# Redesigning an antibody Fv against a CooT nickel-binding protein

This site asks a binder to handle two kinds of chemistry side by side. On the target, a CooT family nickel-binding protein from Rhodopseudomonas, a hydrophobic loop runs straight into an acidic strand, so an antibody must cover greasy side chains without leaving nearby carboxylates and backbone groups short of partners.

Target sequence: MCLGTVVVTRTASASAVEVKDVTAISFEPGAVRVSTLFGDEQLFSGVSIQRIDMQKGVIVTLIEENIT

Starting Fv: VH: QVQLVQSGAEMKKPGSSVKVSCKASGGTSDIIIFDWVRQAPGQGLEWMGGINLFYDIAKYAEKFQGRLTITADRATNTAYMELSSLRFEDTAIYYCARNSLDPHIGSVLAYWGQGTLVTVSS VL: DIVMTQSPLSLPVTPGEPASISCRSNQSLDSEGGQPYLNWYLQRPGQSPQVLIYFVSNRQPGVPDRFSGSGSGTDFTLKISRVEAEDVGVYYCMQHRDGVRTFGPGTKVDIK

The predicted pose of the binder on its target:
């Protein structure tokens, strides 16, 4: 089974953070909640969805707000 | 409110297998993750593995790979662990635990069963 | 592999006084922009463990506010602002990065 991947890009970091085995993405005021296969949910504040790539599975790119 | 009820105590001989069940009731949700944790007499907690009930996908601590099988039955919200090739050092209380689906933020190993004593002796 | 240590391993306490328990990992438990993958559990004598704190500092519903957690990276602390008799037991930290769980060795809190 191929699960989703979330890539988090922040202005202060030279490298993106990947969250693998993503089962769900939920929206909250000012934040994006990323749920994983074994329940280690993460809450990413100050980000928005930049793109969703669907050709090689589901890859969601989150980017720091007010950058685009 | 989630409750976890485990099967009863087991007396086993070295080289045999044991299967322990853990049934969750109350506070249901679509995404349920069970973890198995054991505690030898006078010792600390040792994580063994877990399973996502919805996807039926298990993950194991490296130490137990090859001896431990974790399965689940979605229809009854029940997880099982089976530990084979039992040794004296496998004598322990075996706990199941489950995630919280609290609407604010979820936490892993939030709810725990009563424990199942497995004694391995000749 | 992530290794967890705790200090002290035994903590005699006097009711009404503060207590502090340290937890360390050999690898960072940070998540970029999220909270570190560190929970705290209490096992009272003869009972199953119970979660106290998840993701470093979030109290599970029903846990008294005298319990607080802090830390980042590899160093984490559980504090009890005023110890009560019911707080006796063994406290475990647990890392849960990448779906793997590792408990610390435990800190036994007991009344002097």
């Amino acid at each position: 089974m191929c699960l989703g991947t979330v890539v988090v890009t922040r202005t202060a970091s030279a490298s993106a953070v990947e969250v693998k085995d993503v089962t769900a993405i939920s929206f909250e005021p000012g934040a994006v909640r990323v749920s994983t296969l074994f329940g280690d949910e993460q809450l990413f504040s100050g980000v928005s969805i930049q793109r969703i790539d669907m050709q090689k599975g589901v890859i969601v790119t989150l980017i720091e707000e007010n950058i685009t | 409110q989630v409750q976890l009820v485990q099967s009863g105590a087991e007396m086993k001989k070295p080289g045999s297998s044991v299967k322990v069940s853990c049934k969750a009731s109350g506070g249901t949700s679509d995404i349920i993750i069970f973890d198995w944790v054991r505690q030898a007499p006078g010792q600390g907690l040792e994580w063994m593995g877990g399973i996502n009930l919805f996807y039926d996908i298990a993950k194991y601590a490296e130490k137990f790979q090859g001896r431990l099988t974790i399965t689940a039955d979605r229809a009854t919200n029940t997880a099982y662990m089976e530990l084979s090739s039992l040794r004296f050092e496998d004598t322990a209380i075996y706990y199941c635990a489950r995630n919280s689906l609290d609407p604010h933020i979820g936490s892993v190993l939030a709810y725990w069963g009563q424990g199942t004593l497995v004694t391995v002796s000749s | 592999d992530i290794v967890m240590t705790q200090s002290p391993l035994s903590l005699p306490v006097t009711p009404g006084e503060p207590a502090s328990i340290s937890c360390r990992s050999n690898q960072s438990l940070d998540s970029e922009g999220g909270q570190p993958y560190l929970n705290w559990y209490l096992q009272r004598p003869g009972q199953s463990p119970q979660v106290l704190i998840y993701f470093v500092s979030n109290r599970q519903p029903g846990v008294p506010d005298r319990f607080s957690g802090s830390g980042s990276g590899t160093d984490f602390t559980l504090k009890i602002s005023r110890v009560e008799a019911e707080d006796v037991g063994v406290y475990y930290c647990m890392q849960h990065r990448d779906g793997v769980r590792t408990f610390g060795p435990g800190t036994k809190v007991d009344i002097k």

All structures and binding changes here are a computer model's predictions, not measurements. H: and L: mark the antibody's heavy and light chains, each numbered sequentially; unprefixed residues belong to the target.

At the start, the heavy chain covers Leu37 and Phe38, with H:Tyr55 also reaching Met1 and Thr23, while the light chain meets Asp40, Glu41 and Gln42. Each mutant is built on and compared with the template, the best design so far.

## H:Ile33 to Thr, L:Arg101 to Tyr

With threonine in place of H:Ile33 and tyrosine in place of L:Arg101, predicted binding is greatly reduced. In the template, the CDR-H1 isoleucine packs against Phe38, while the CDR-L3 arginine hydrogen-bonds to that residue's backbone and forms a salt bridge with Asp40. The swaps remove hydrophobic surface and charge, but the mutant cannot be placed reliably, and their effects cannot be separated.

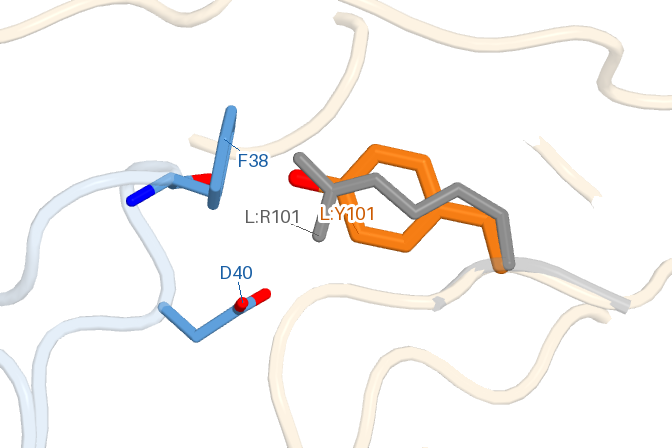
Tyrosine (orange) in place of L:Arg101 (gray) near the target's Phe38 and Asp40 (blue), with the mutant laid onto the template's pose. Here and below, any dashes link polar atoms that lie close in one sampled model; only those that persist from model to model count as bonds in the text.

## H:Asn52 to Ile, L:Gly34 to Arg

Isoleucine in place of H:Asn52, with arginine in place of L:Gly34, sharply reduces predicted binding. The CDR-H2 asparagine both packs on Leu37 and hydrogen-bonds to its backbone, a bond isoleucine's side chain cannot make. The CDR-L1 glycine only grazes Leu43 and Phe44. No dependable pose emerges, so either the missing amide or the added bulk could be responsible.

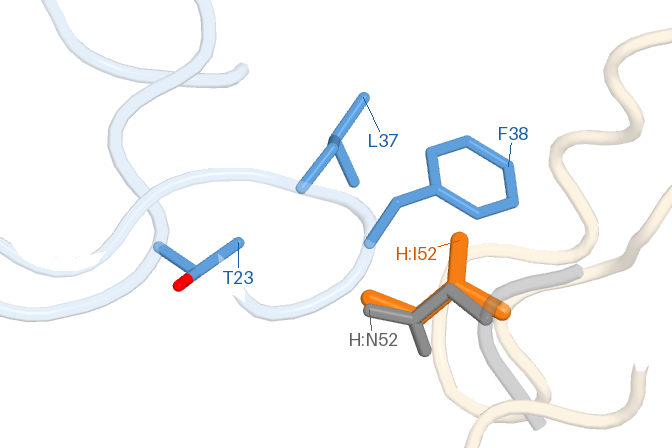
Isoleucine in place of H:Asn52, with Thr23, Leu37 and Phe38.

## L:Phe55 to Arg, L:Arg101 to Ile

Arginine in place of L:Phe55 and isoleucine in place of L:Arg101 leave predicted binding essentially unchanged, and the template stays. Packing between CDR-L2 and Glu41 dwindles, and L:Ile101 has no lasting contact. The pose shifts: H:Val108 leaves Gly39, but H:His104 hydrogen-bonds to Glu41 and H:Ser107 to Phe38's backbone and Asp40. These bonds may compensate, making the arginine's salt bridge dispensable.

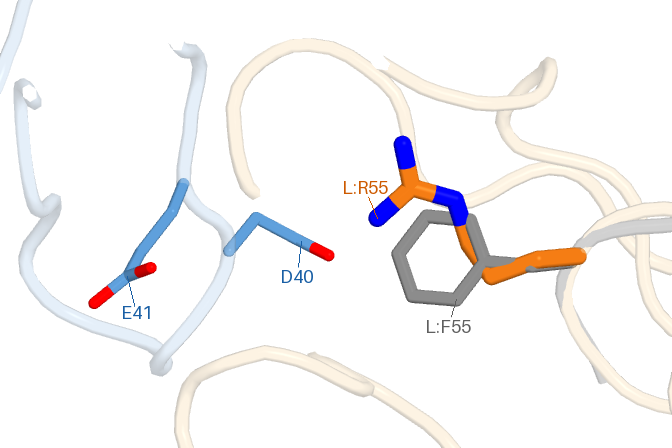
Arginine in place of L:Phe55 beside Asp40 and Glu41, with the template laid onto the new pose.

## H:Ile57 to Pro, L:Phe55 to Gly

Predicted binding holds about level with proline in place of H:Ile57 and glycine in place of L:Phe55, so neither is adopted. The CDR-H2 contacts from H:57 to Met1 and Leu37 disappear, as does the ring's packing on Glu41. In a shifted pose, packing on Val17, Gly39 and Gln42 also goes. Perhaps offsetting this, H:Lys59 pairs with Asp21, H:Asn99 bonds to Phe38's backbone, and H:Ser107's backbone bonds to Asp40.

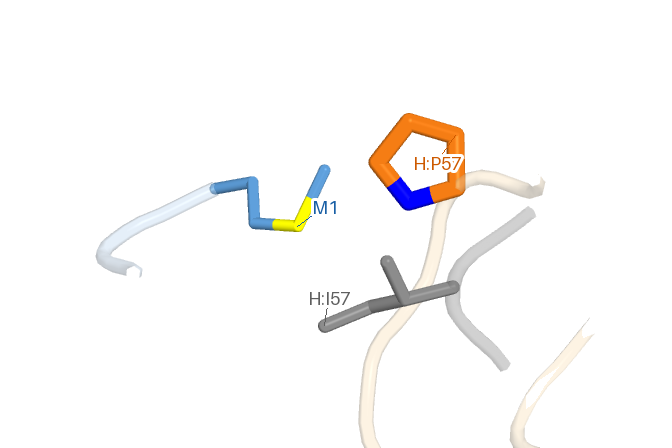
Proline in place of H:Ile57 near Met1, with the template laid onto the new pose.

## H:Ile33 to Gly, H:Ile51 to Met

This mutant carries glycine in place of H:Ile33 and methionine in place of H:Ile51, and its predicted binding is much reduced. Glycine removes a side chain that packs on Phe38, whereas H:Ile51 in CDR-H2 hardly reaches that residue. There is no trustworthy pose, but a second loss with a smaller residue at H:33 suggests that the ring needs hydrophobic cover.

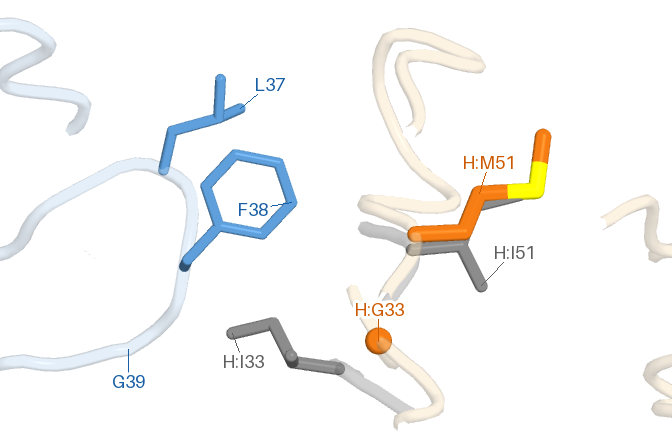
Glycine in place of H:Ile33 and methionine in place of H:Ile51 near Leu37, Phe38 and Gly39, laid onto the template's pose.

## H:Ala58 to Phe, L:Gly99 to Tyr

Phenylalanine in place of H:Ala58, together with tyrosine in place of L:Gly99, reduces predicted binding. The CDR-H2 alanine merely brushes Phe38, and the CDR-L3 glycine bonds to Asp40 through its backbone. Large rings might crowd these positions or reshape the loops, though the mutant's placement is too uncertain to tell.

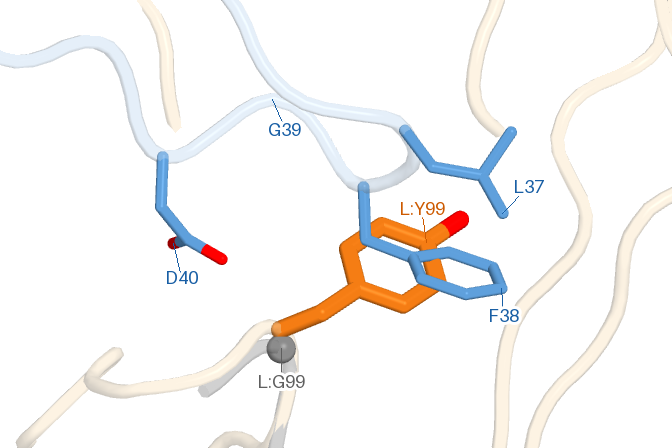
Tyrosine in place of L:Gly99 near Leu37, Phe38, Gly39 and Asp40, laid onto the template's pose.

## H:Lys59 to Tyr, H:Ile105 to Asp

Given tyrosine in place of H:Lys59 and aspartate in place of H:Ile105, the Fv shows reduced predicted binding. The CDR-H2 lysine lies against Phe38, and the CDR-H3 isoleucine skims Arg33. Ring stacking and a salt bridge are chemically plausible replacements, but the model finds no reliable pose to support either.

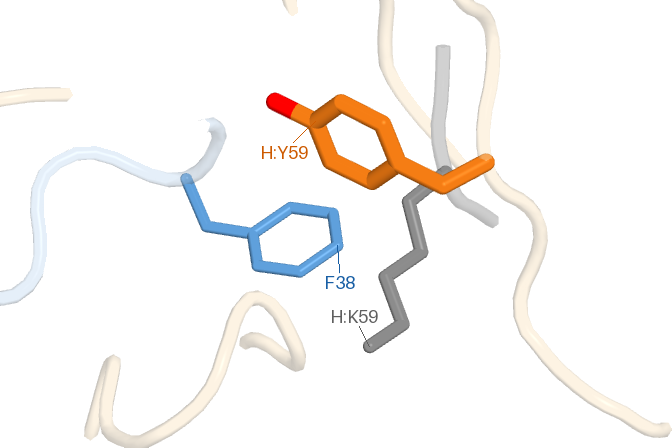
Tyrosine in place of H:Lys59 beside Phe38.

## H:Gly50 to Met, H:Asn52 to Leu

Predicted binding is steeply reduced by methionine in place of H:Gly50 and leucine in place of H:Asn52. The glycine sits just within reach of Phe38, where a long side chain may not fit. Leucine is close to asparagine in size but cannot supply its bond to Leu37's backbone. With the pose unresolved, both explanations remain open.

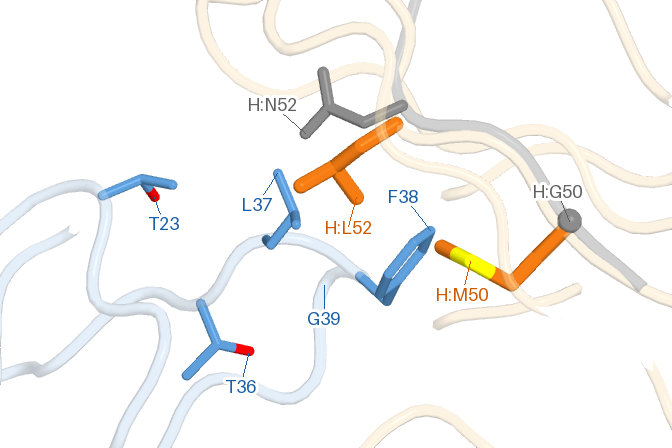
Leucine in place of H:Asn52 and methionine in place of H:Gly50 near Thr23 and Thr36 through Gly39, laid onto the template's pose.

## H:Ile57 to Lys, L:Tyr37 to Phe

Lysine in place of H:Ile57 and phenylalanine in place of L:Tyr37 leave predicted binding much as it was, and the template stands. Lysine keeps Leu37 and trades Met1 for Phe38. The CDR-L1 ring still packs on Gln42 but loses its hydrogen bond there and its contact with Asp40, while H:Val108 leaves Gly39. Neither the isoleucine nor the hydroxyl seems essential in this setting.

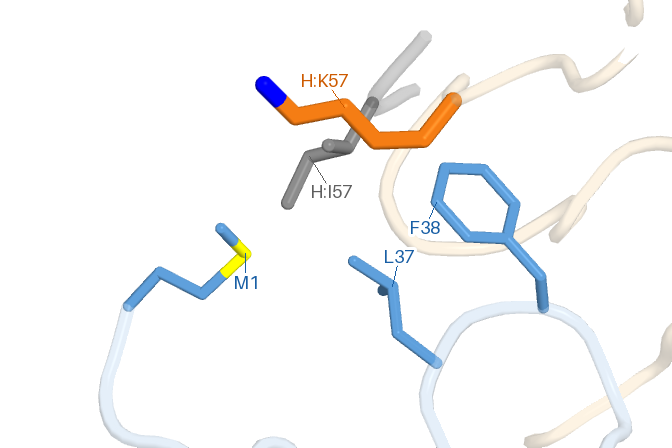
Lysine in place of H:Ile57, with Met1, Leu37 and Phe38.

## H:Ser107 to Thr, L:Ser31 to Arg

With threonine in place of H:Ser107 and arginine in place of L:Ser31, predicted binding is improved, and this mutant becomes the template. Neither residue at H:107, in CDR-H3, holds a steady contact. In CDR-L1, serine only grazed Gln42, whereas the longer arginine hydrogen-bonds to Glu41's backbone and brings positive charge to an acidic stretch.

The pose shifts too. L:Glu32 leaves Val17, packs on Gln42 and Phe44, and pairs backbone to backbone with Leu43. H:Val108 loses its packing on Gly39, and L:Tyr37 its packing on Gln42. A better hold on the strand may explain the gain, though neither swap is tested alone.

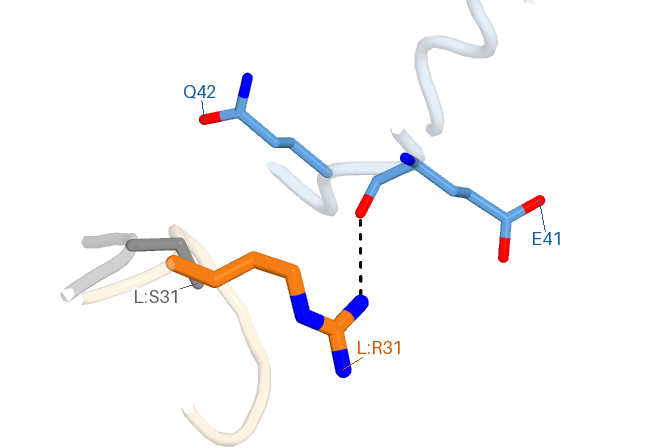
Arginine in place of L:Ser31 near Glu41 and Gln42, with the previous template laid onto the new pose.

## H:Ile33 to Leu, H:Gly106 to Ala

Leucine in place of H:Ile33 and alanine in place of H:Gly106 improve predicted binding, and both are carried forward. Leucine preserves the packing on Phe38. In CDR-H3, alanine reaches Gly39 where glycine had no steady contact, and H:Thr107 joins it, although H:Ile57 loses Met1. Since Gly39 has no side chain, small groups can approach closely, and the pair probably gives a snugger fit around the loop.

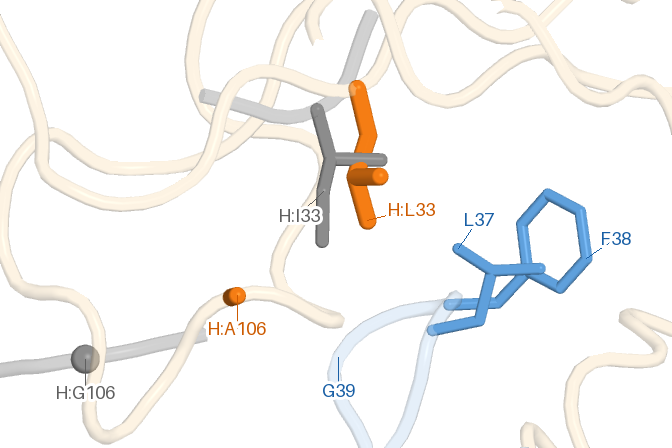
Leucine in place of H:Ile33 and alanine in place of H:Gly106, with Leu37, Phe38 and Gly39.

## H:Lys59 to Met, L:Glu32 to Ile

Methionine in place of H:Lys59, alongside isoleucine in place of L:Glu32, leaves predicted binding reduced. Methionine still packs on Phe38. Isoleucine keeps Phe44 and the backbone bond with Leu43 and gains Val17, but gives up the glutamate's packing on Gln42 and its salt bridge with Arg10. Both swaps remove a charge, and the added hydrophobic surface apparently does not make up for that.

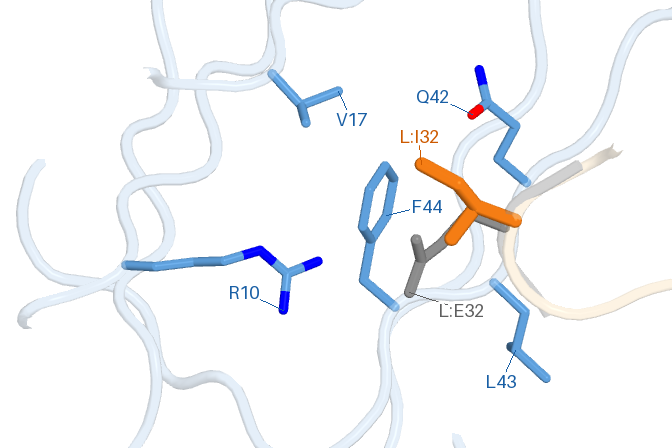
Isoleucine in place of L:Glu32, with Arg10, Val17, Gln42, Leu43 and Phe44.

## H:Asn52 to Leu, L:Arg101 to Lys

A large reduction in predicted binding follows leucine in place of H:Asn52 and lysine in place of L:Arg101. The original residues hydrogen-bond to the backbones of Leu37 and Phe38, respectively, and the mutant has no credible pose. Suspicion falls on H:52: every hydrophobic swap there accompanies a large loss, whereas an earlier mutant tolerated losing the arginine.

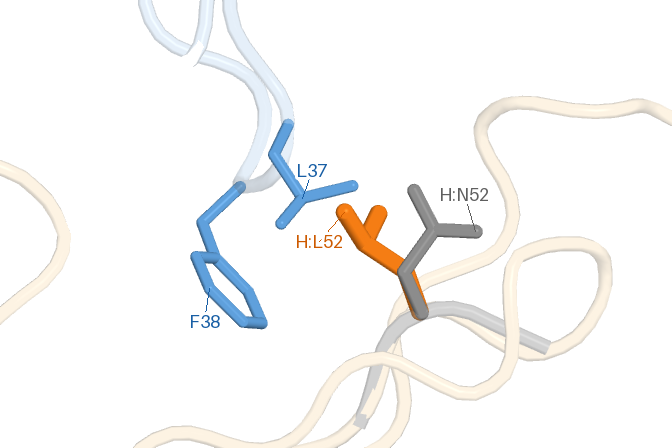
Leucine in place of H:Asn52 near Leu37 and Phe38, laid onto the template's pose.

## L:Pro36 to Ile, L:Asp98 to Lys

Predicted binding is improved with isoleucine in place of L:Pro36 and lysine in place of L:Asp98, giving a new template. Neither original residue has a steady target contact, nor does the new CDR-L1 isoleucine. The CDR-L3 lysine bonds to Asp40 through its backbone, and its charge may suit the acidic surroundings better, although no salt bridge to it appears.

L:Tyr37 gains a hydrogen bond to Glu41's backbone, and L:His96 one to Phe38's. L:Glu32 exchanges its Arg10 salt bridge, Leu43 bond and Gln42 packing for a backbone bond to Gln42. Either swap could drive this rearrangement.

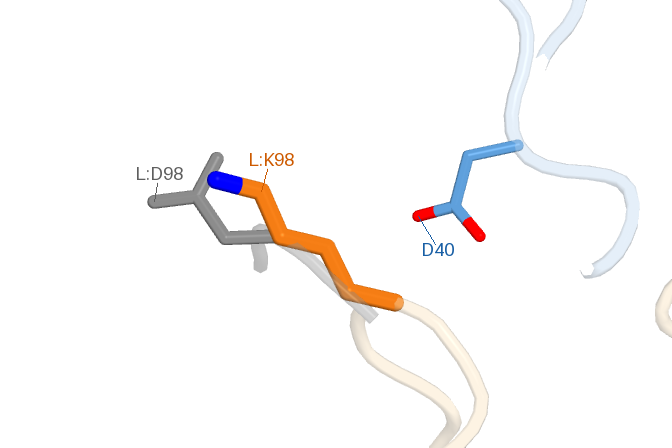
Lysine in place of L:Asp98 beside Asp40.

## H:His104 to Gly, L:Arg31 to Ser

Glycine in place of H:His104, with serine restored in place of L:Arg31, greatly reduces predicted binding. The CDR-H3 histidine packs on and hydrogen-bonds to Glu41, while the arginine bonds to its backbone. Glycine scarcely reaches Glu41, serine has no lasting contact, and L:His96 loses its bond to Phe38. Releasing Glu41 from both chains at once is the likely cause.

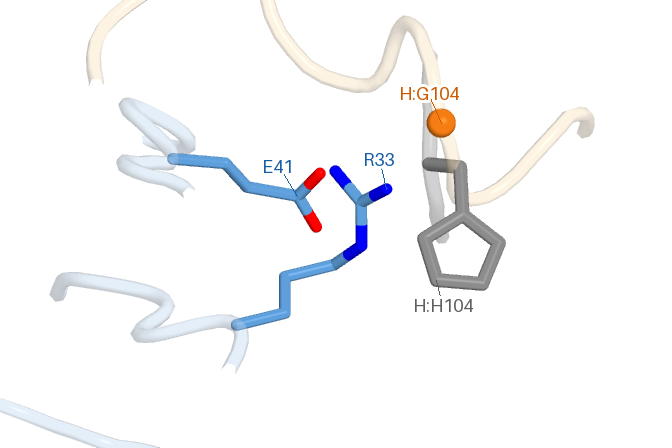
Glycine in place of H:His104, with Arg33 and Glu41.

## H:Ile51 to Leu, L:Tyr37 to Asp

With leucine in place of H:Ile51 and aspartate in place of L:Tyr37, predicted binding is reduced. Contact between H:51 and Phe38 stays marginal. The tyrosine's packing on Asp40 and bond to Glu41's backbone give way to a carboxylate close to Asp40, and L:His96 loses its Phe38 bond. L:Glu32 regains Arg10 and packs on Phe44, but repulsion and the missing ring probably outweigh this.

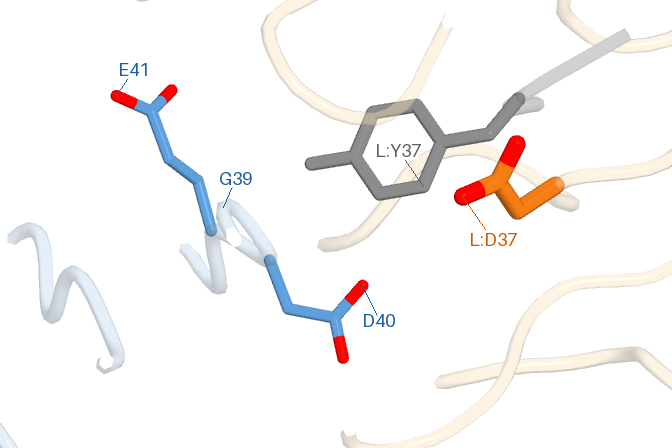
Aspartate in place of L:Tyr37, with Gly39, Asp40 and Glu41.

## The resulting design

The best design carries H:Leu33, H:Ala106, H:Thr107, L:Arg31, L:Ile36 and L:Lys98. Its predicted binding is greatly improved over the start, with moderate confidence in the modelled interface.

Final Fv: VH: QVQLVQSGAEMKKPGSSVKVSCKASGGTSDIILFDWVRQAPGQGLEWMGGINLFYDIAKYAEKFQGRLTITADRATNTAYMELSSLRFEDTAIYYCARNSLDPHIATVLAYWGQGTLVTVSS VL: DIVMTQSPLSLPVTPGEPASISCRSNQSLDREGGQIYLNWYLQRPGQSPQVLIYFVSNRQPGVPDRFSGSGSGTDFTLKISRVEAEDVGVYYCMQHRKGVRTFGPGTKVDIK

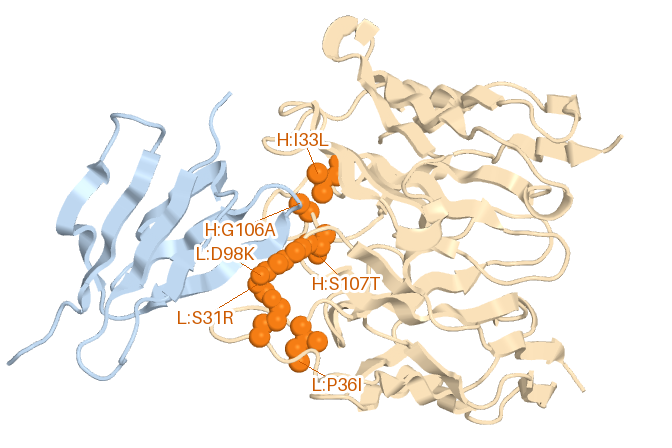
The final complex, with the target pale blue, the binder pale orange and side chains changed from the start as orange spheres.

## What this target wants

On the hydrophobic loop, the predictions favor a sizeable aliphatic residue at H:33 against Phe38, with H:Lys59 alongside, and asparagine at H:52 to bond with Leu37's backbone. Small side chains at H:106 and H:107 suit the approach to Gly39. H:Tyr55 covers Met1, Leu3, Thr23 and Leu37, but its importance is untested.

Along the acidic strand, they favor hydrogen-bonding and basic residues: H:His104 and L:Arg31 at Glu41, L:His96 and L:Lys98 at Asp40, and an aromatic ring at L:37. The backbone of L:Glu32 and L:Gly33 extends the hold to Gln42 and Leu43. H:57 and L:55 appear tolerant, at least in the starting design.

The predictions argue against hydrophobic replacements at H:52, smaller residues at H:33, removing Glu41's partners, and a carboxylate beside Asp40. Because every mutant pairs two swaps, these preferences for individual positions remain inferences.